# A nanobody against a plastocyanin/azurin family protein

The target was a copper binding protein of the plastocyanin/azurin family, from Roseobacteraceae, and the sequence used may be just one domain of it. The binder was a nanobody, numbered here sequentially along its chain and not by an antibody scheme.

Target sequence: MRVLFALAPLAFAAACAGSGPAVDGITLAGVDKIVDMTATLNFAPNAVTINSGDTVEFRNISTFTHTVSTVADTQIEAQAVKLPNGADPFDSGEIAPGATFTHTFTTPGTYQYFCEPHVGQGMIGTVIVNP

Starting nanobody: QVKLEESGGGLVQAGGSLRLSCAASGSTSSISAMGWFRQAPGKEREFVADIDLYTGRTYYADSVKGRFTIYRDNYKNTVYLQMNSLKPEDTAVYYCNALDGRGFTLYWGQGTQVTVSS

Structure prediction before any mutation:
């Protein structure tokens, strides 16, 4: 029932690279919250609260390419981003329609992330990480 | 320019229903999606539902799934939000928006008040 043996492979795959897809009828271990990128250039929900060590899956359910980024290259991006002290920045790169990006949050605090091509339209989201 | 006009808000008792309408006018030929958002006093605006006008795909916030239905008219200029089994926590100003898929301009309506009394 539970995919517990998948936990052993996850020790090395604590990295986000090479995340496997969810299996029908089974929730992947370590995916604690889902945030969707919707047709109106939005993260839904736009804010989630999780515990340190929790993983968020960002799903692109729209027909546009999106990103989930905390790496600011422009002034508008710099105004949008927030990282707790000691947190490493992250950047999904391009997330094609139907694709996902997962990220595990460890450093407690408030993260504000943005979609690079759509930050000008207000495509910004928040993760609050409890200690 | 696209103008959005919401209607259908009002006062309703818990368990009741309302249907919101959002009519788009002006240069609407490249509108690719329309959606509903809401904002309660002292809270951030939150996503409720949207629809891709070319594919017909819909998406709902978890808090409204199974109770609210977004749909469009056959001419794609008007979208509706059927709200059933309303709860006091659904009380908010409801905003329509529309995405111009050509230039990625988001247009917003003025909002319509929905009040759900207990």
């Amino acid at each position: 029932m539970r995919v517990l043996f998948a936990l052993a492979p996850l020790a090395f795959a604590a990295a986000c690279a090479g995340s496997g897809p969810a299996v029908d009828g089974i929730t992947l271990a370590g995916v604690d919250k889902i945030v969707d990128m919707t047709a109106t250039l939005n993260f839904a929900p736009n804010a989630v609260t999780i515990n340190s060590g929790d993983t968020v899956e960002f799903r692109n359910i729209s027909t546009f390419t999106h990103t989930v980024s905390t790496v600011a290259d422009t002034q508008i991006e710099a105004q949008a981003v927030k990282l707790p002290n000691g947190a490493d920045p992250f950047d999904s790169g391009e997330i094609a329609p139907g694709a996902t990006f997962t990220h595990t949050f460890t450093t407690p605090g408030t993260y504000q992330y943005f979609c690079e091509p759509h930050v000008g339209q207000g495509m910004i989201g928040t993760v609050i990480v409890n200690p | 320019q696209v103008k959005l006009e919401e209607s259908g808000g009002g006062l309703v008792q818990a368990g009741g229903s309302l249907r919101l309408s959002c009519a788009a006018s002006g240069s609407t030929s490249s509108i690719s999606a329309m959606g509903w958002f809401r904002q309660a006093p002292g809270k951030e605006r939150e996503f409720v539902a949207d629809i891709d006008l070319y594919t017909g795909r819909t998406y709902y916030a978890d808090s409204v799934k199974g109770r609210f239905t977004i749909y469009r008219d056959n001419y794609k200029n008007t979208v509706y939000l059927q709200m059933n089994s309303l709860k006091p926590e659904d009380t908010a100003v409801y905003y329509c928006n529309a995405l111009d898929g050509r230039g990625f301009t988001l247009y917003w309506g003025q909002g319509t008040q929905v009040t759900v009394s207990s």

The site centered on the target's stretch from D36 to A44, where A39 and T40 form a loop between strand residues. Other target loops contributed I61, T63, F64 and Q121. The nanobody met this surface with its three CDRs and with framework residues F37 and F47.

All structures and effects described here came from computation, not from experiment. Each variant added one mutation to the baseline, meaning the best design up to that point, and was compared with it.

## Packing along the target's D36 to L41 stretch

With A33M installed in CDR1, the binder was predicted to be inferior to the baseline. The original alanine rested against the target's A39, methyl group to small side chain. With methionine there, no reliable binding pose emerged, so its contacts could not be read. A plausible explanation is that the two surfaces sat too close for a longer side chain.

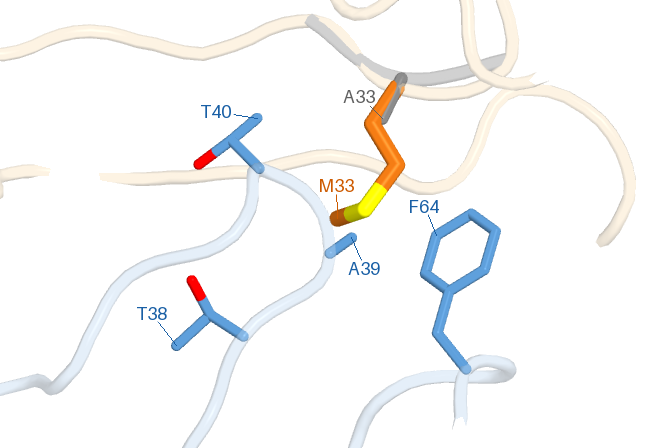
A33M laid onto the baseline pose near the target's T38, A39, T40 and F64, with the old side chain gray, the new one orange and target residues blue. Dashes in these pictures mark polar contacts in a single prediction; a bond that most other predictions lack is treated as absent in the text.

In the Y59I variant, the binder's modelled hold on the target was much weaker. This CDR2 tyrosine hydrogen-bonded to the target's D36 while lying against D36, T38 and I61. The isoleucine variant could not be placed with confidence. Isoleucine is hydrophobic but has neither a flat ring nor a hydroxyl, so it probably could not replace a residue that both covered surface and reached a carboxylate.

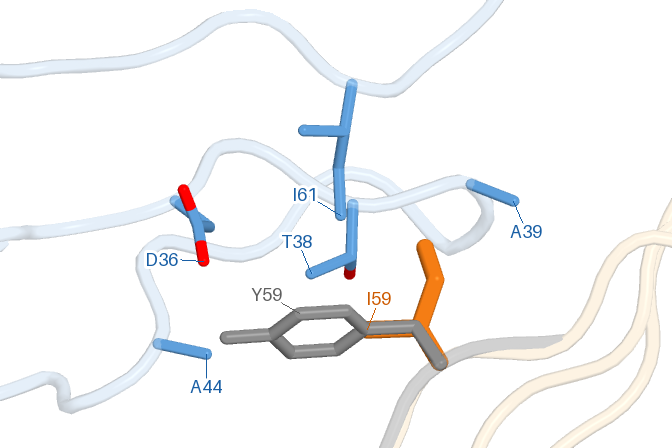
Y59I overlaid on the baseline pose, with the target's D36, T38, A39, A44 and I61.

Given L99F, the variant was expected to fall far short of the baseline in binding. L99, in CDR3, nestled against the target's L41 and F64, a natural hydrophobic match. Phenylalanine kept that character but left the pose uncertain. This suggests that shape mattered too, with a rigid ring suiting the spot less well than a compact, branched side chain.

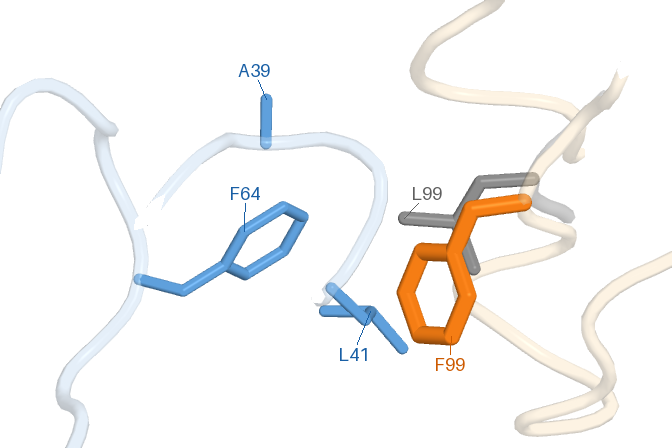
L99F beside the target's A39, L41 and F64.

## CDR2 beside the target's I61 and T63

D52N was predicted to make the binder bind far worse. D52 only grazed the target's A39 and T63, yet the asparagine variant had no dependable pose. Such light contacts did not explain so large a drop. The two residues are nearly the same size, so the charge, or some role in shaping CDR2, may have mattered.

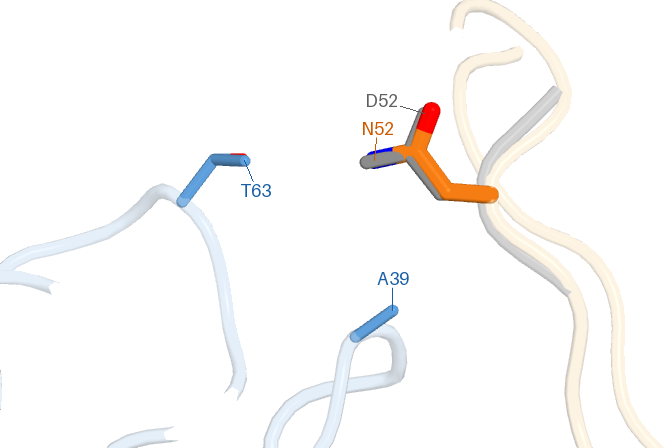
D52N superimposed on the baseline pose, near the target's A39 and T63.

The predicted effect of R57K was weaker binding. The CDR2 arginine donated a hydrogen bond to the backbone of the target's I61, and with lysine the complex could not be modelled confidently. Lysine preserves the positive charge, but it is shorter and lacks arginine's flat, multi-donor tip. Reach and geometry may therefore have counted for more than charge alone.

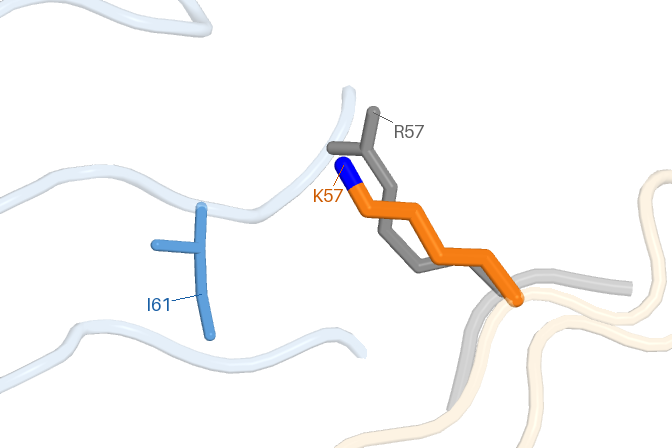
R57K placed on the baseline pose, next to the target's I61.

## CDR3 near the target's Q121

With T105V installed, the binder was computed to be superior. T105 had no consistent contact with the target, and valine merely brushed the target's Q121. The clearer change came next door, where the binder's L106 gained a backbone hydrogen bond to Q121. Valine trades threonine's hydroxyl for a methyl while keeping its branched shape, and it may have helped by settling the neighboring backbone. T105V was carried into the baseline.

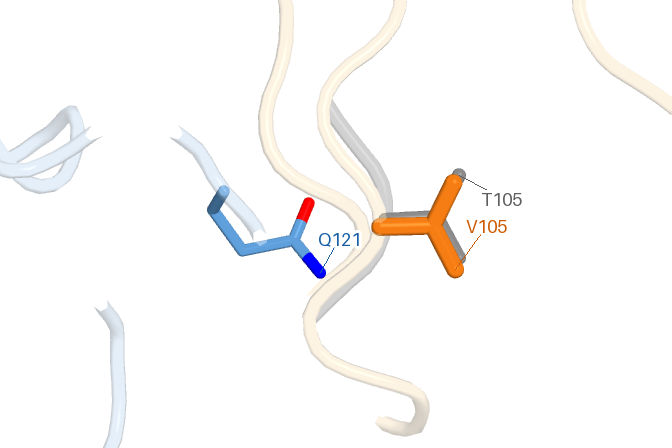
T105V alongside the target's Q121.

## Facing the target's A39 and T40 loop

In the D50Y variant, the predicted grip on the target was far weaker. D50, in CDR2, hydrogen-bonded to the target's T38 and T40 and to the backbone of A39 and T40, while fitting closely against that loop. Tyrosine gave no trustworthy pose. A compact carboxylate can accept bonds from threonine hydroxyls and backbone amides at once, which a single hydroxyl on a bulky ring was unlikely to reproduce.

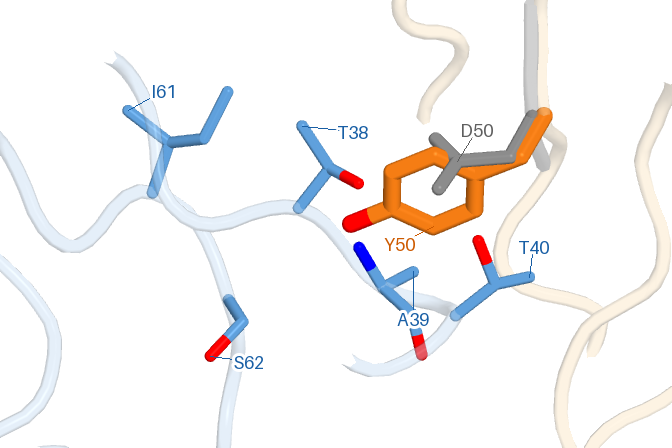
D50Y laid onto the baseline pose, with the target's T38, A39, T40, I61 and S62.

Given A33F, the variant was expected to trail the baseline by a wide margin. Alanine's contact with the target's A39 again gave way to an unresolved pose. Methionine and phenylalanine had now both fared poorly here, consistent with a tight spot that had little room beyond a methyl group.

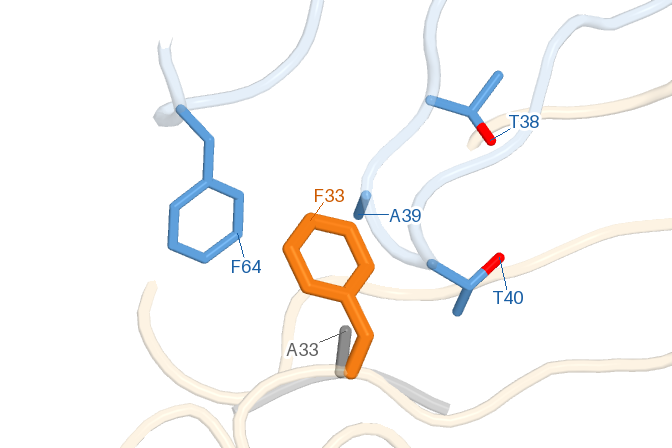
A33F overlaid on the baseline pose, near the target's T38, A39, T40 and F64.

## CDR3 near the target's F64

F104M was predicted to make the binder bind better. F104 had leaned on the target's F64, with its backbone hydrogen-bonded to Q121. Methionine gave up that bond but packed against the target's L41 and H118 as well as F64. The binder's L106 also gained packing with the target's T40 and L41. A flexible, unbranched side chain probably followed this surface better than the ring had, letting CDR3 sit more snugly. F104M joined T105V in the baseline.

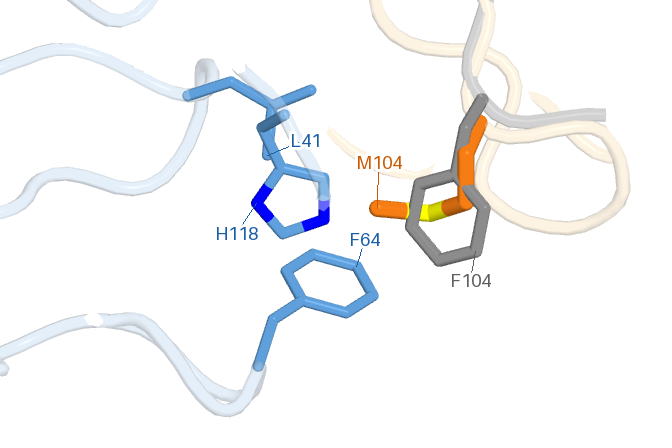
F104M with the target's L41, F64 and H118.

## CDR2 along the target's D36 to T40

The expected effect of Y59N was much weaker binding. Asparagine still touched the target's I61, but tyrosine's hydrogen bond to D36 and its packing on D36 and T38 were gone. Across the interface, the binder's M104 gained a backbone hydrogen bond to the target's Q121, while L106 lost its own, along with its contact with the target's T40. Neither hydrophobic isoleucine nor polar asparagine had substituted for tyrosine, suggesting that the position needed its length, ring and hydroxyl in combination.

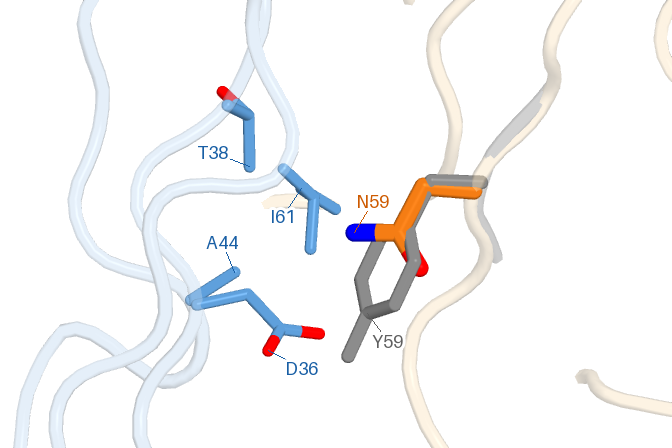
Y59N near the target's D36, T38, A44 and I61.

With D50Y installed again, now on the baseline carrying both CDR3 mutations, the binder was predicted to be far inferior. Aspartate had still held its hydrogen bonds to the target's T38, A39 and T40, and tyrosine once more left no convincing pose. The altered CDR3 apparently did not make up for losing that network.

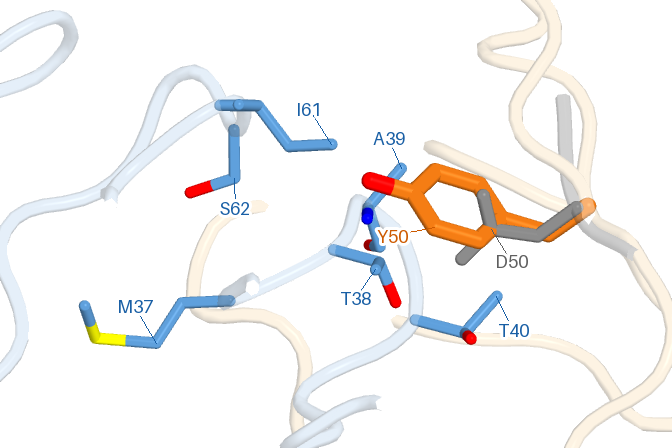
D50Y superimposed on the baseline pose, with the target's M37, T38, A39, T40, I61 and S62.

## CDR1 and CDR3 on either side of the target's F64

In the S32P variant, the computed hold on the target was much weaker. The CDR1 serine scarcely reached the target's F64, whereas proline packed against it. However, the pose shifted, and the binder's F47, D50 and M104 lost their packing on the target's N42, A39 and L41, respectively. Proline restricts the backbone, and it may have bought a local contact at the expense of the wider fit.

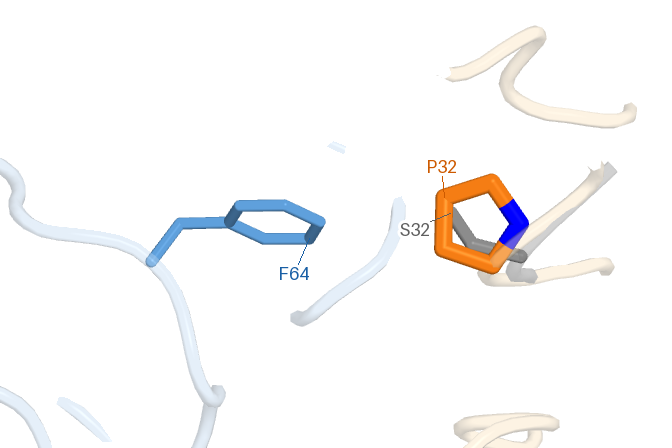
S32P next to the target's F64.

Given L99Y, the variant was expected to bind far less well than the baseline. Tyrosine retained leucine's contacts with the target's L41 and F64 and added a hydrogen bond to H118, and the binder's M104 gained a backbone bond to the target's Q121. Meanwhile the binder's R57 lost its bond to the target's I61 backbone, D50 its packing on the target's A39, and M104 its packing on the target's L41. Together with L99F, this suggested that an aromatic ring here disturbed the surrounding fit, even when it found a new partner.

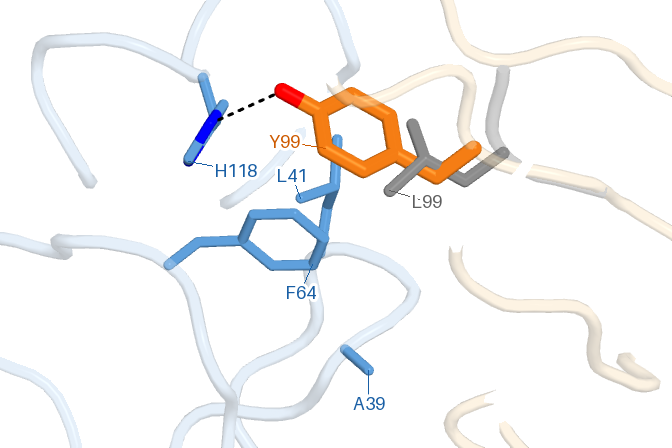
L99Y among the target's A39, L41, F64 and H118.

## CDR2 and CDR3 around the target's A39 to L41

I51D was predicted to make the binder bind much worse. I51 made only glancing contact with the target's A39, and the aspartate variant had no well-defined pose. Interface contacts offered little explanation. This isoleucine usually points into a nanobody's core, so a charge there may have unsettled the strand carrying D50 and D52.

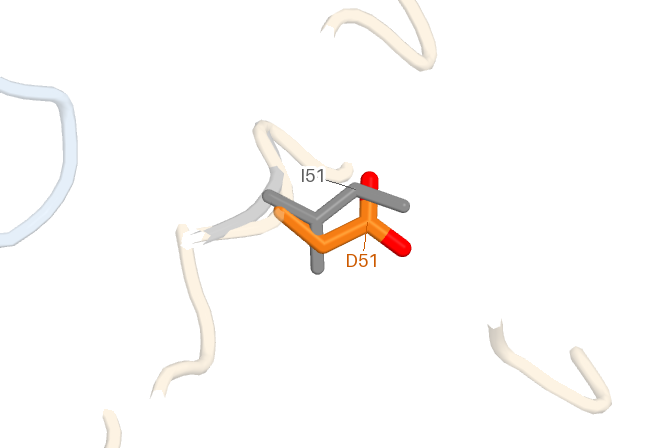
I51D laid onto the baseline pose, with no target residue close enough to be drawn.

The modelled effect of L106R was a large loss of binding strength. Leucine had packed on the target's T40 and L41 and made a backbone hydrogen bond to Q121. Arginine instead hydrogen-bonded to the backbone of those same target residues. The binder's M104 gained a backbone bond to the target's Q121, while N97 lost its packing on the target's T40. The new polar contacts probably could not repay the lost hydrophobic packing and the cost of drawing a charge out of water.

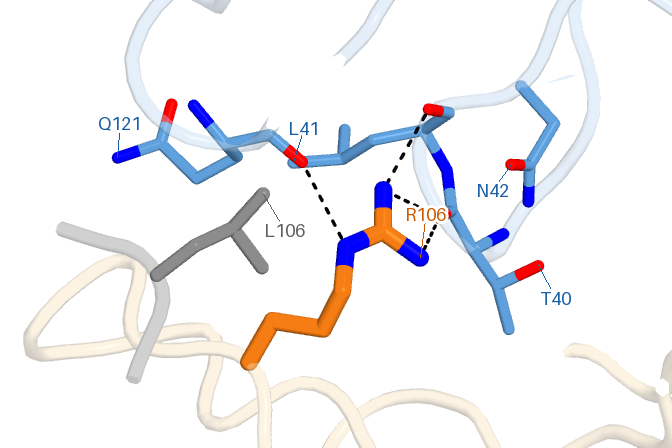
L106R with the target's T40, L41, N42 and Q121.

## The whole interface

The best design overall carried F104M and T105V. It was predicted to bind far better than the starting nanobody, and its interface was modelled with confidence.

Final nanobody: QVKLEESGGGLVQAGGSLRLSCAASGSTSSISAMGWFRQAPGKEREFVADIDLYTGRTYYADSVKGRFTIYRDNYKNTVYLQMNSLKPEDTAVYYCNALDGRGMVLYWGQGTQVTVSS

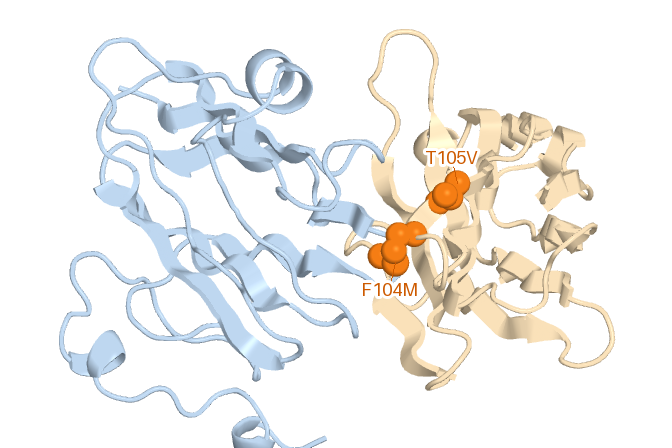
The whole final complex, with the target pale blue, the binder pale orange and the side chains changed by F104M and T105V as orange spheres.

For this target, the predictions favored precise polar contacts from CDR2: aspartate at binder position 50 for the target's T38 to T40, tyrosine at 59 for its D36, and arginine at 57 for its I61 backbone. They also favored keeping the binder's small A33 opposite the target's A39, and preserving I51 and D52 despite their light contacts. The binder's F37 and F47 packed on the target's N42, and N97 on its T40, though these positions were never varied.

In CDR3, the predictions favored nonpolar, nonaromatic side chains. Leucines at 99 and 106 and methionine at 104 surrounded the target's L41, with valine at 105 beside the backbone bond to the target's Q121. They disfavored bulk at binder positions 33 and 50, rings at 99, proline at 32, aspartate at 51 and arginine at 106. An added hydrogen bond was not favored when it came at the expense of existing packing.